# Side-chain swaps in a nanobody against a helix-turn-helix protein

The target was a helix-turn-helix DNA binding domain protein, or possibly one domain of it.

Target sequence: MSAPVALEDLGWKDDAVEKIISLSHAQLIFSADDLAREMRKPPHPNMVGAAFTAARAAGHIRPIGYQTSTTKSRNGGVIRSWTRCTKKAGTS

Starting nanobody: QLQLVESGGGLVQAGGSLRLSCTASGSVGQMGWFRQGPGKEREFVAVIIISSGNTYYVDSVKGRFTISRDNAKNTLYLQMNSLKSEDTAVYYCAANTYGPNSRIYWGKGTRVTVSS

The two are predicted to dock like this:
Amino acid sequence: MSAPVALEDLGWKDDAVEKIISLSHAQLIFSADDLAREMRKPPHPNMVGAAFTAARAAGHIRPIGYQTSTTKSRNGGVIRSWTRCTKKAGTS
Amino acid sequence: QLQLVESGGGLVQAGGSLRLSCTASGSVGQMGWFRQGPGKEREFVAVIIISSGNTYYVDSVKGRFTISRDNAKNTLYLQMNSLKSEDTAVYYCAANTYGPNSRIYWGKGTRVTVSS
């Protein structure tokens, strides 16, 4: 028997991707802290990274070049920074 | 409506330096620079978070470019040293406001051409 899933947990990742896209139009750079202010708690902590990865794979965002380096430690909660991807998916 | 006015672009030889300036007409939460080279997509260059003073750079400019801000003048600077031909681009000042109606505003851009 599996643990029950609360109804608000359903669709969390899709909602998070939509919110990440919204953040990308509102701020030059943004992070998981910005998402946490806009979203309900994730069902699992690793789903935050999965949402950012999904948004990146869809071409909406990209990581800041050095923010993925080893210079960020677990000190003070290491958080990757992102910016909107301007990849042309058309003329716009 | 936030307005951003850039200046400081021009023609410079490889190895040279330029300083770009951008003045904002109102309060901002983040300010930064993006650039678009010939036939390329606009890309992130550098940003400063106004509240913390933290700065972030794309890897290709680290050690060569320095972003800074004069809070009293609401003016952002980008000091570009050791310029390379691949730095040739239109450089855009960008900023976002703060709060629930935050949005990104763009300047008109200033052209930087680095000749070999």

The site centred on target His25 and Ala26, which end a helix, and the loop that follows, Gln27, Leu28 and Ile29. The starting nanobody also reached target Ile64, Thr86 and Lys87. Numbering runs sequentially along each chain, not by an antibody scheme. All structures and outcomes here were computed, and none was tested at the bench.

Variant 1. The first swaps were Q30Y+Y56R. Binder Gln30 had rested on target Leu28 and hydrogen-bonded to the backbone of Leu28 and Ile29, while binder Tyr56 lay against Ile29. The variant ranked far lower than the start, with no reliable placement on the target. A rigid ring probably could not reproduce glutamine's bonds, though either swap may have been responsible.

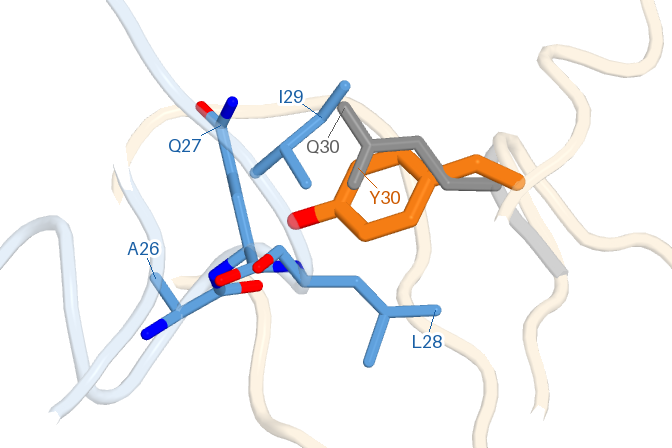
Q30Y laid onto the earlier pose, with the old side chain gray, the new one orange and target Ala26 to Ile29 blue. In every panel, a dashed line is a polar contact in that particular model; a bond that most other predictions lack is treated as absent in the text.

Variant 2. S102L+I104E replaced a serine hydrogen-bonded to the target's Ala26 backbone and an isoleucine spanning His25 to Leu28. It ranked far lower, and its binding position was uncertain. Losing the hydroxyl and putting a charge in a packed spot could both have hurt.

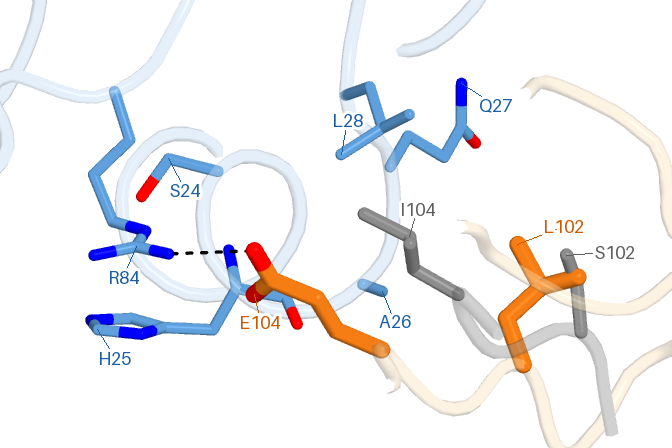
S102L+I104E beside target Ser24 to Leu28 and Arg84.

Variant 3. S102W+R103M changed the same serine and an arginine that grazed target His25 and Ala26. This pair ranked lower. Methionine stayed peripheral, while tryptophan leaned on Ala26 without the hydrogen bond, suggesting that bulk was a poor substitute for it.

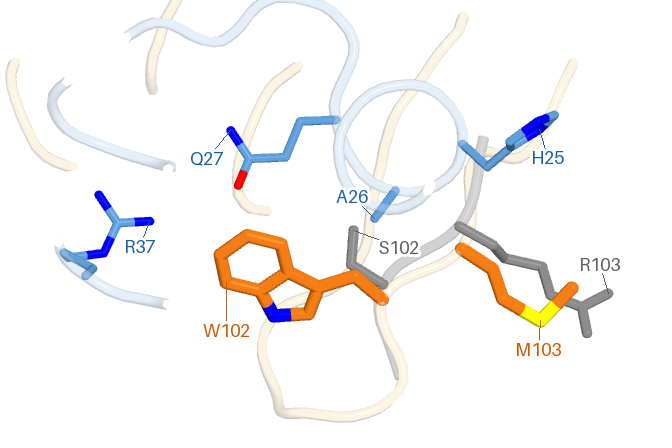
S102W+R103M near target His25, Ala26, Gln27 and Arg37.

Variant 4. T55K+P100R added positive charges at positions with no consistent target contact. The ranking hardly moved, and the start remained the current lead. Binder Phe34 picked up target Leu28, but neither new side chain engaged, which probably explains the tolerance.

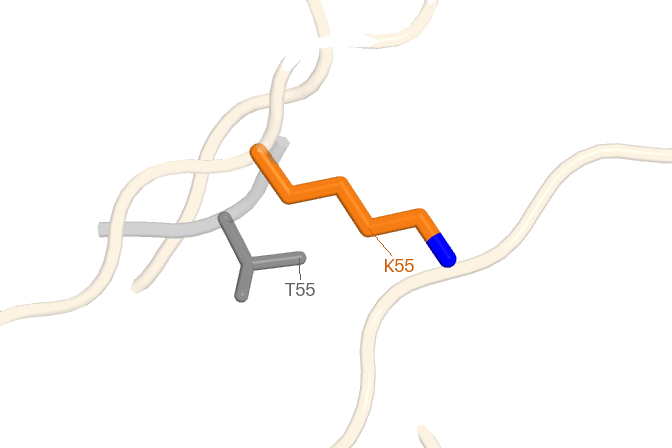
T55K, with no target residue close enough to draw.

Variant 5. Q30S+S102A shortened side chains that hydrogen-bonded to the target backbone, the first at Leu28 and Ile29, the second at Ala26. The result ranked lower. Both replacements only brushed the target. Binder Phe44 gained contact with target Thr83, and binder Asn96 with Leu28, apparently too little to offset the lost bonds.

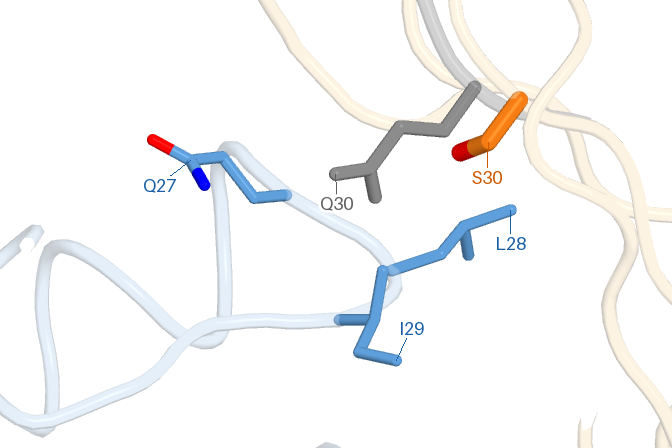
Q30S beside target Gln27, Leu28 and Ile29.

Variant 6. V47L+N96R enlarged a valine seated against target Leu28 and Ile29 and an asparagine against Gln27. It ranked far below the current lead. No dependable complex emerged, perhaps because the target loop left little room for longer side chains.

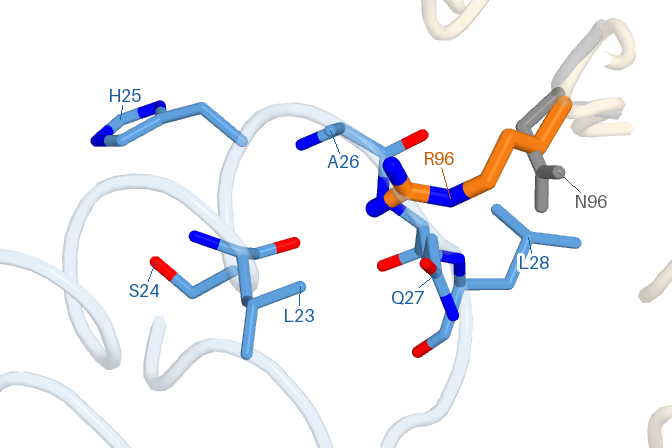
N96R laid onto the earlier pose, with target Leu23 to Leu28.

Variant 7. In M31D+A95S, both original residues only skimmed target Leu28. A lower ranking followed. The replacements skimmed it too, and binder Phe44 gained target Thr83, so the contacts do not explain the drop.

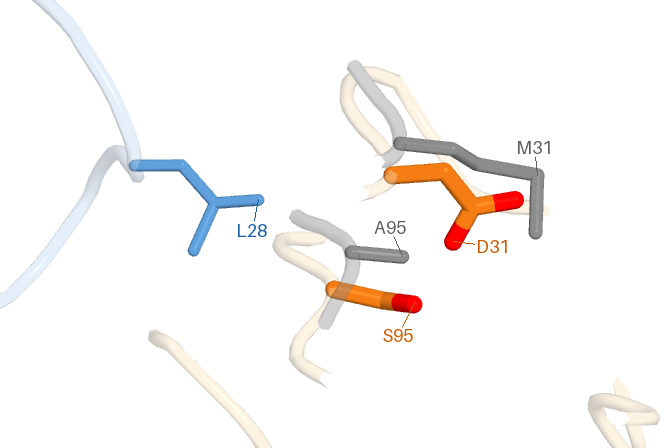
M31D+A95S near target Leu28.

Variant 8. V47Y+N96F put aromatic rings in place of the valine on target Leu28 and Ile29 and the asparagine on Gln27. The variant ranked far lower and could not be placed with confidence. As in variant 6, crowding at either position was a plausible cause.

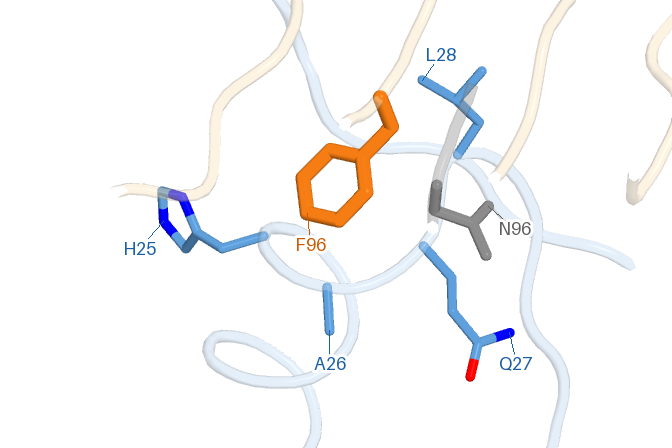
N96F beside target His25 to Leu28.

Variant 9. A95Y+N96R changed the alanine at the fringe of target Leu28 and, again, the asparagine on Gln27. This ranked far lower, without a settled pose. Every enlargement of binder position 96 had now fared badly, hinting at limited space, although each came with another bulky swap.

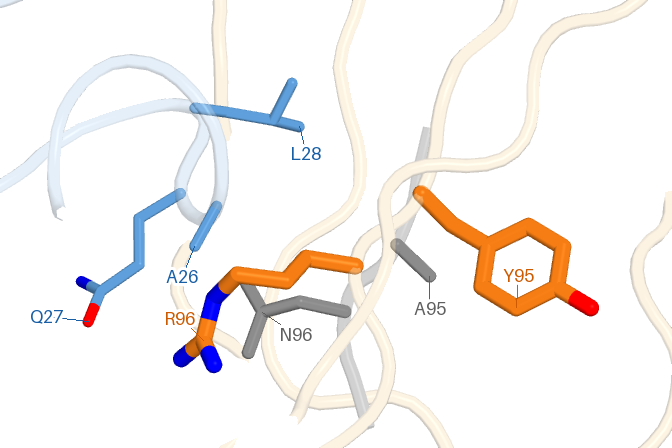
A95Y+N96R near target Ala26, Gln27 and Leu28.

Variant 10. Y98R+R103K replaced a tyrosine with no lasting target contact and the arginine grazing target His25 and Ala26. It ranked higher and became the current lead. Arg98 found no steady partner, Lys103 stayed peripheral, and binder Asn96 lost its packing against target Gln27. These contacts leave the gain unexplained.

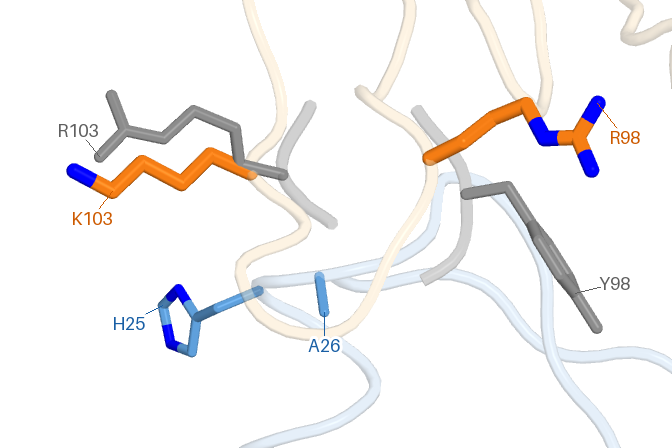
Y98R+R103K with target His25 and Ala26.

Variant 11. I49W+I104L exchanged isoleucines, the first touching target Ile29 and the second covering His25 to Leu28. The pair ranked far lower, with no trustworthy pose. Tryptophan may have been too large, or leucine's different branching may have fitted the helix end poorly.

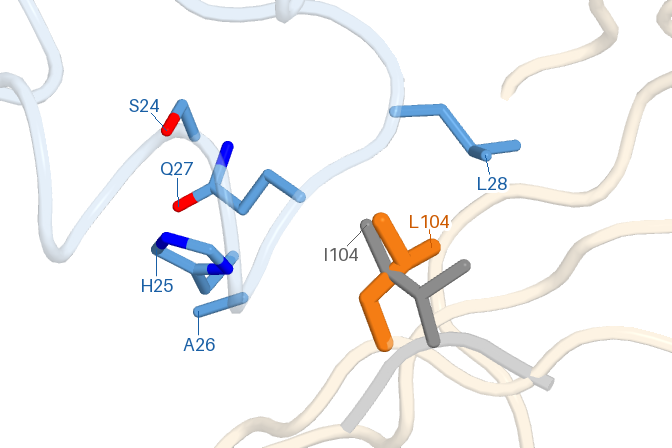
I104L beside target Ser24 to Leu28.

Variant 12. Q30S+N54Q altered the glutamine bonded to the backbone of target Leu28 and Ile29, plus an asparagine with no regular contact. Ranking higher, it took over as the current lead. Ser30 lost those bonds but lay against Leu28, and Gln54 hydrogen-bonded to the target's Tyr66 backbone. Binder Tyr56 traded target Gln67 for Ile64 and Gly65, binder Phe34 met target Arg84, and binder Asn96 lost a bond to the Ala26 backbone. Since Q30S also featured in the lower-ranked variant 5, the longer reach of Gln54 may have helped, but it was never tested alone.

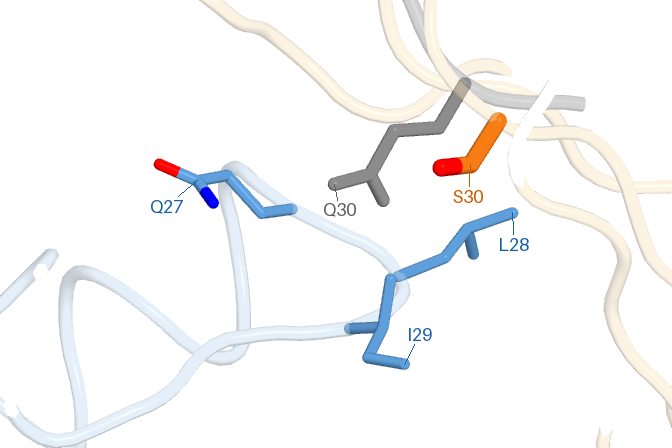
Q30S with target Gln27, Leu28 and Ile29.

Variant 13. Next came Y56H+I104V. Binder Tyr56 now lay against target Ile29, Ile64, Gly65 and Ser81, hydrogen-bonding to Ser81 and the Tyr66 backbone, while Ile104 still covered target His25 to Leu28. The variant ranked far lower. Histidine kept much of the packing and the Ser81 bond but lost the Tyr66 bond. Valine gave up Ala26 and gained a backbone-to-backbone bond with His25, and binder Phe34 left target Arg84. The smaller side chains probably filled their sites less completely.

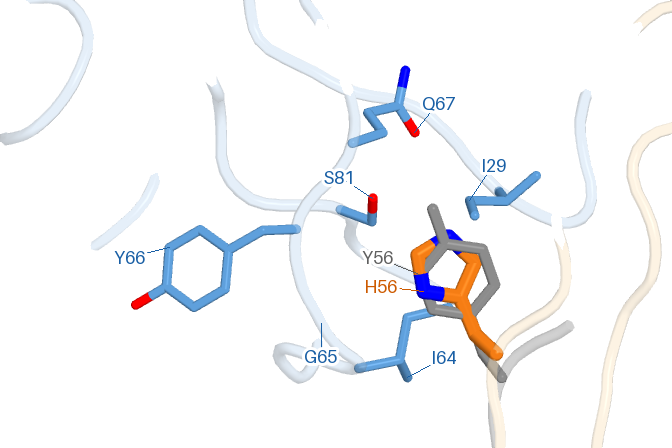
Y56H among target Ile29, Ile64 to Gln67 and Ser81.

Variant 14. Y56N+I104L revisited the tyrosine bridging the target's loop and strands and the isoleucine over His25 to Leu28. It too ranked far lower, and no clear binding position emerged. Asparagine lacks the ring's broad surface, a likely cost, though I104L, shared with variant 11, was also suspect.

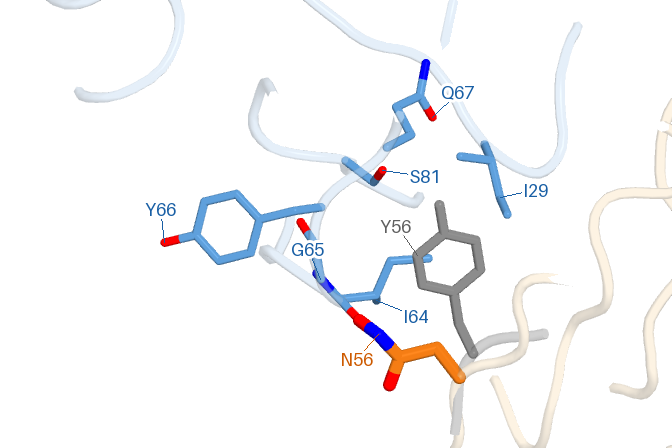
Y56N among target Ile29, Ile64 to Gln67 and Ser81.

Variant 15. S30Q+N96D restored glutamine where serine touched target Leu28, and replaced an asparagine that now contacted Gln27 and bonded to the Leu28 backbone. This ranked higher, and both swaps were carried forward. Gln30 lay against target Ile29 and bonded to its backbone, while Asp96 kept asparagine's contacts. Binder Phe34 moved from target Arg84 to Leu28, and binder Phe44 and Arg98 gained Ile29 and Gln27 respectively. Binder Ile49 lost Ile29, and Trp106 lost Arg84. Aspartate is about asparagine's size and a strong hydrogen-bond acceptor, which may suit this spot, but its effect cannot be separated from glutamine's return.

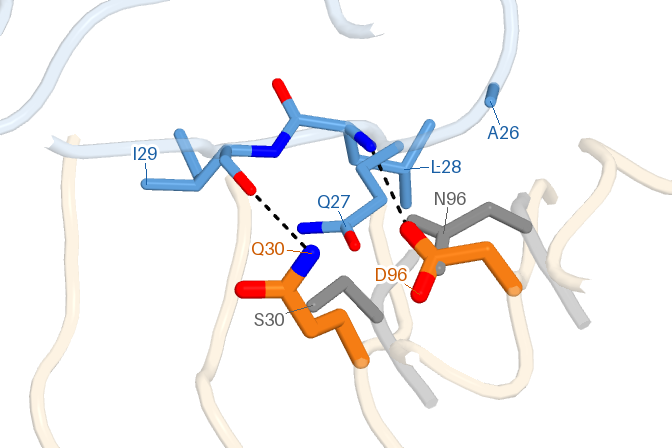
S30Q+N96D beside target Ala26 to Ile29.

Variant 16. Y56L+G99V replaced the tyrosine bonded to target Tyr66 and Ser81 and a glycine whose backbone bonded to Gln27. It ranked below the current lead. Leucine only brushed tyrosine's site, and valine lost the Gln27 bond, grazing target Arg37 and Glu38. Binder Ile49 replaced Gln30 in packing against Ile29, and binder Gln54 reached target Gln67 and the Thr68 backbone. Those gains seemingly could not cover the losses.

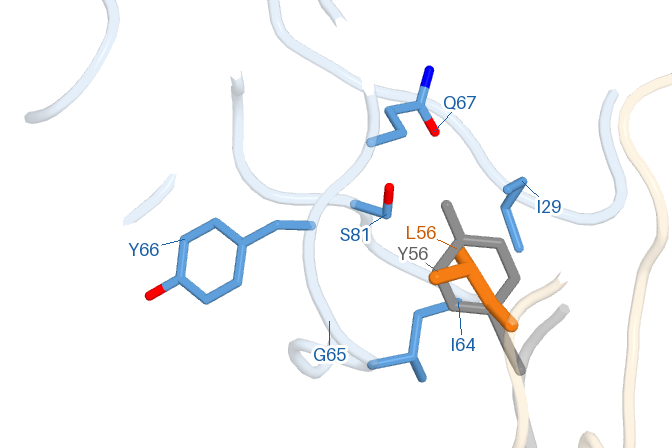
Y56L among target Ile29, Ile64 to Gln67 and Ser81.

The best design was variant 15, which ranked far higher than the start and had a confidently predicted interface. It carried N54Q+N96D+Y98R+R103K, with glutamine back at position 30.

Final sequence: QLQLVESGGGLVQAGGSLRLSCTASGSVGQMGWFRQGPGKEREFVAVIIISSGQTYYVDSVKGRFTISRDNAKNTLYLQMNSLKSEDTAVYYCAADTRGPNSKIYWGKGTRVTVSS

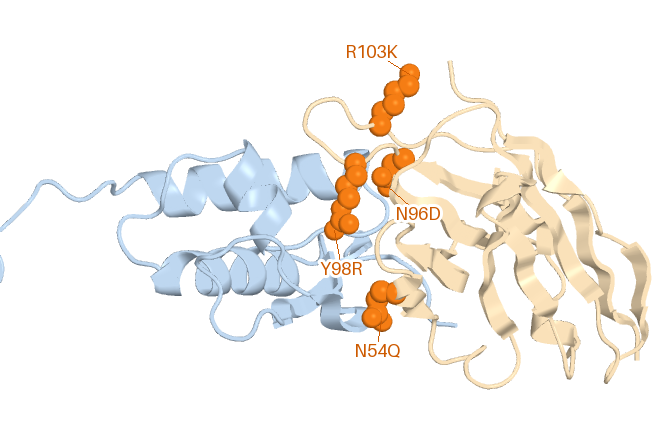
The final complex, with the target pale blue, the binder pale orange and side chains differing from the start as orange spheres.

For this target, the predictions favor a nonpolar cradle around Leu28 and Ile29, supplied by binder Phe34, Phe44, Val47 and Ala94, with isoleucine at 104 covering the helix end. They favor polar partners for the nearby target backbone: glutamine at binder position 30, although serine served in one lead, compact aspartate at 96 and serine at 102. Tyrosine at 56 links the target's loop and strands through both packing and hydrogen bonds.

In the final model, binder Gly99 bonded to target Gln27 and binder Pro100 rested on Arg37. Binder Arg98 formed a salt bridge with target Asp34 and a hydrogen bond with Gln67, neither evident when it was introduced.

The predictions argue against extra bulk at binder positions 47, 49, 95 and 96, smaller residues at 56, losing the hydroxyl at 102 and even conservative changes at 104. Because the swaps always came in pairs, each of these single-position lessons remains an inference.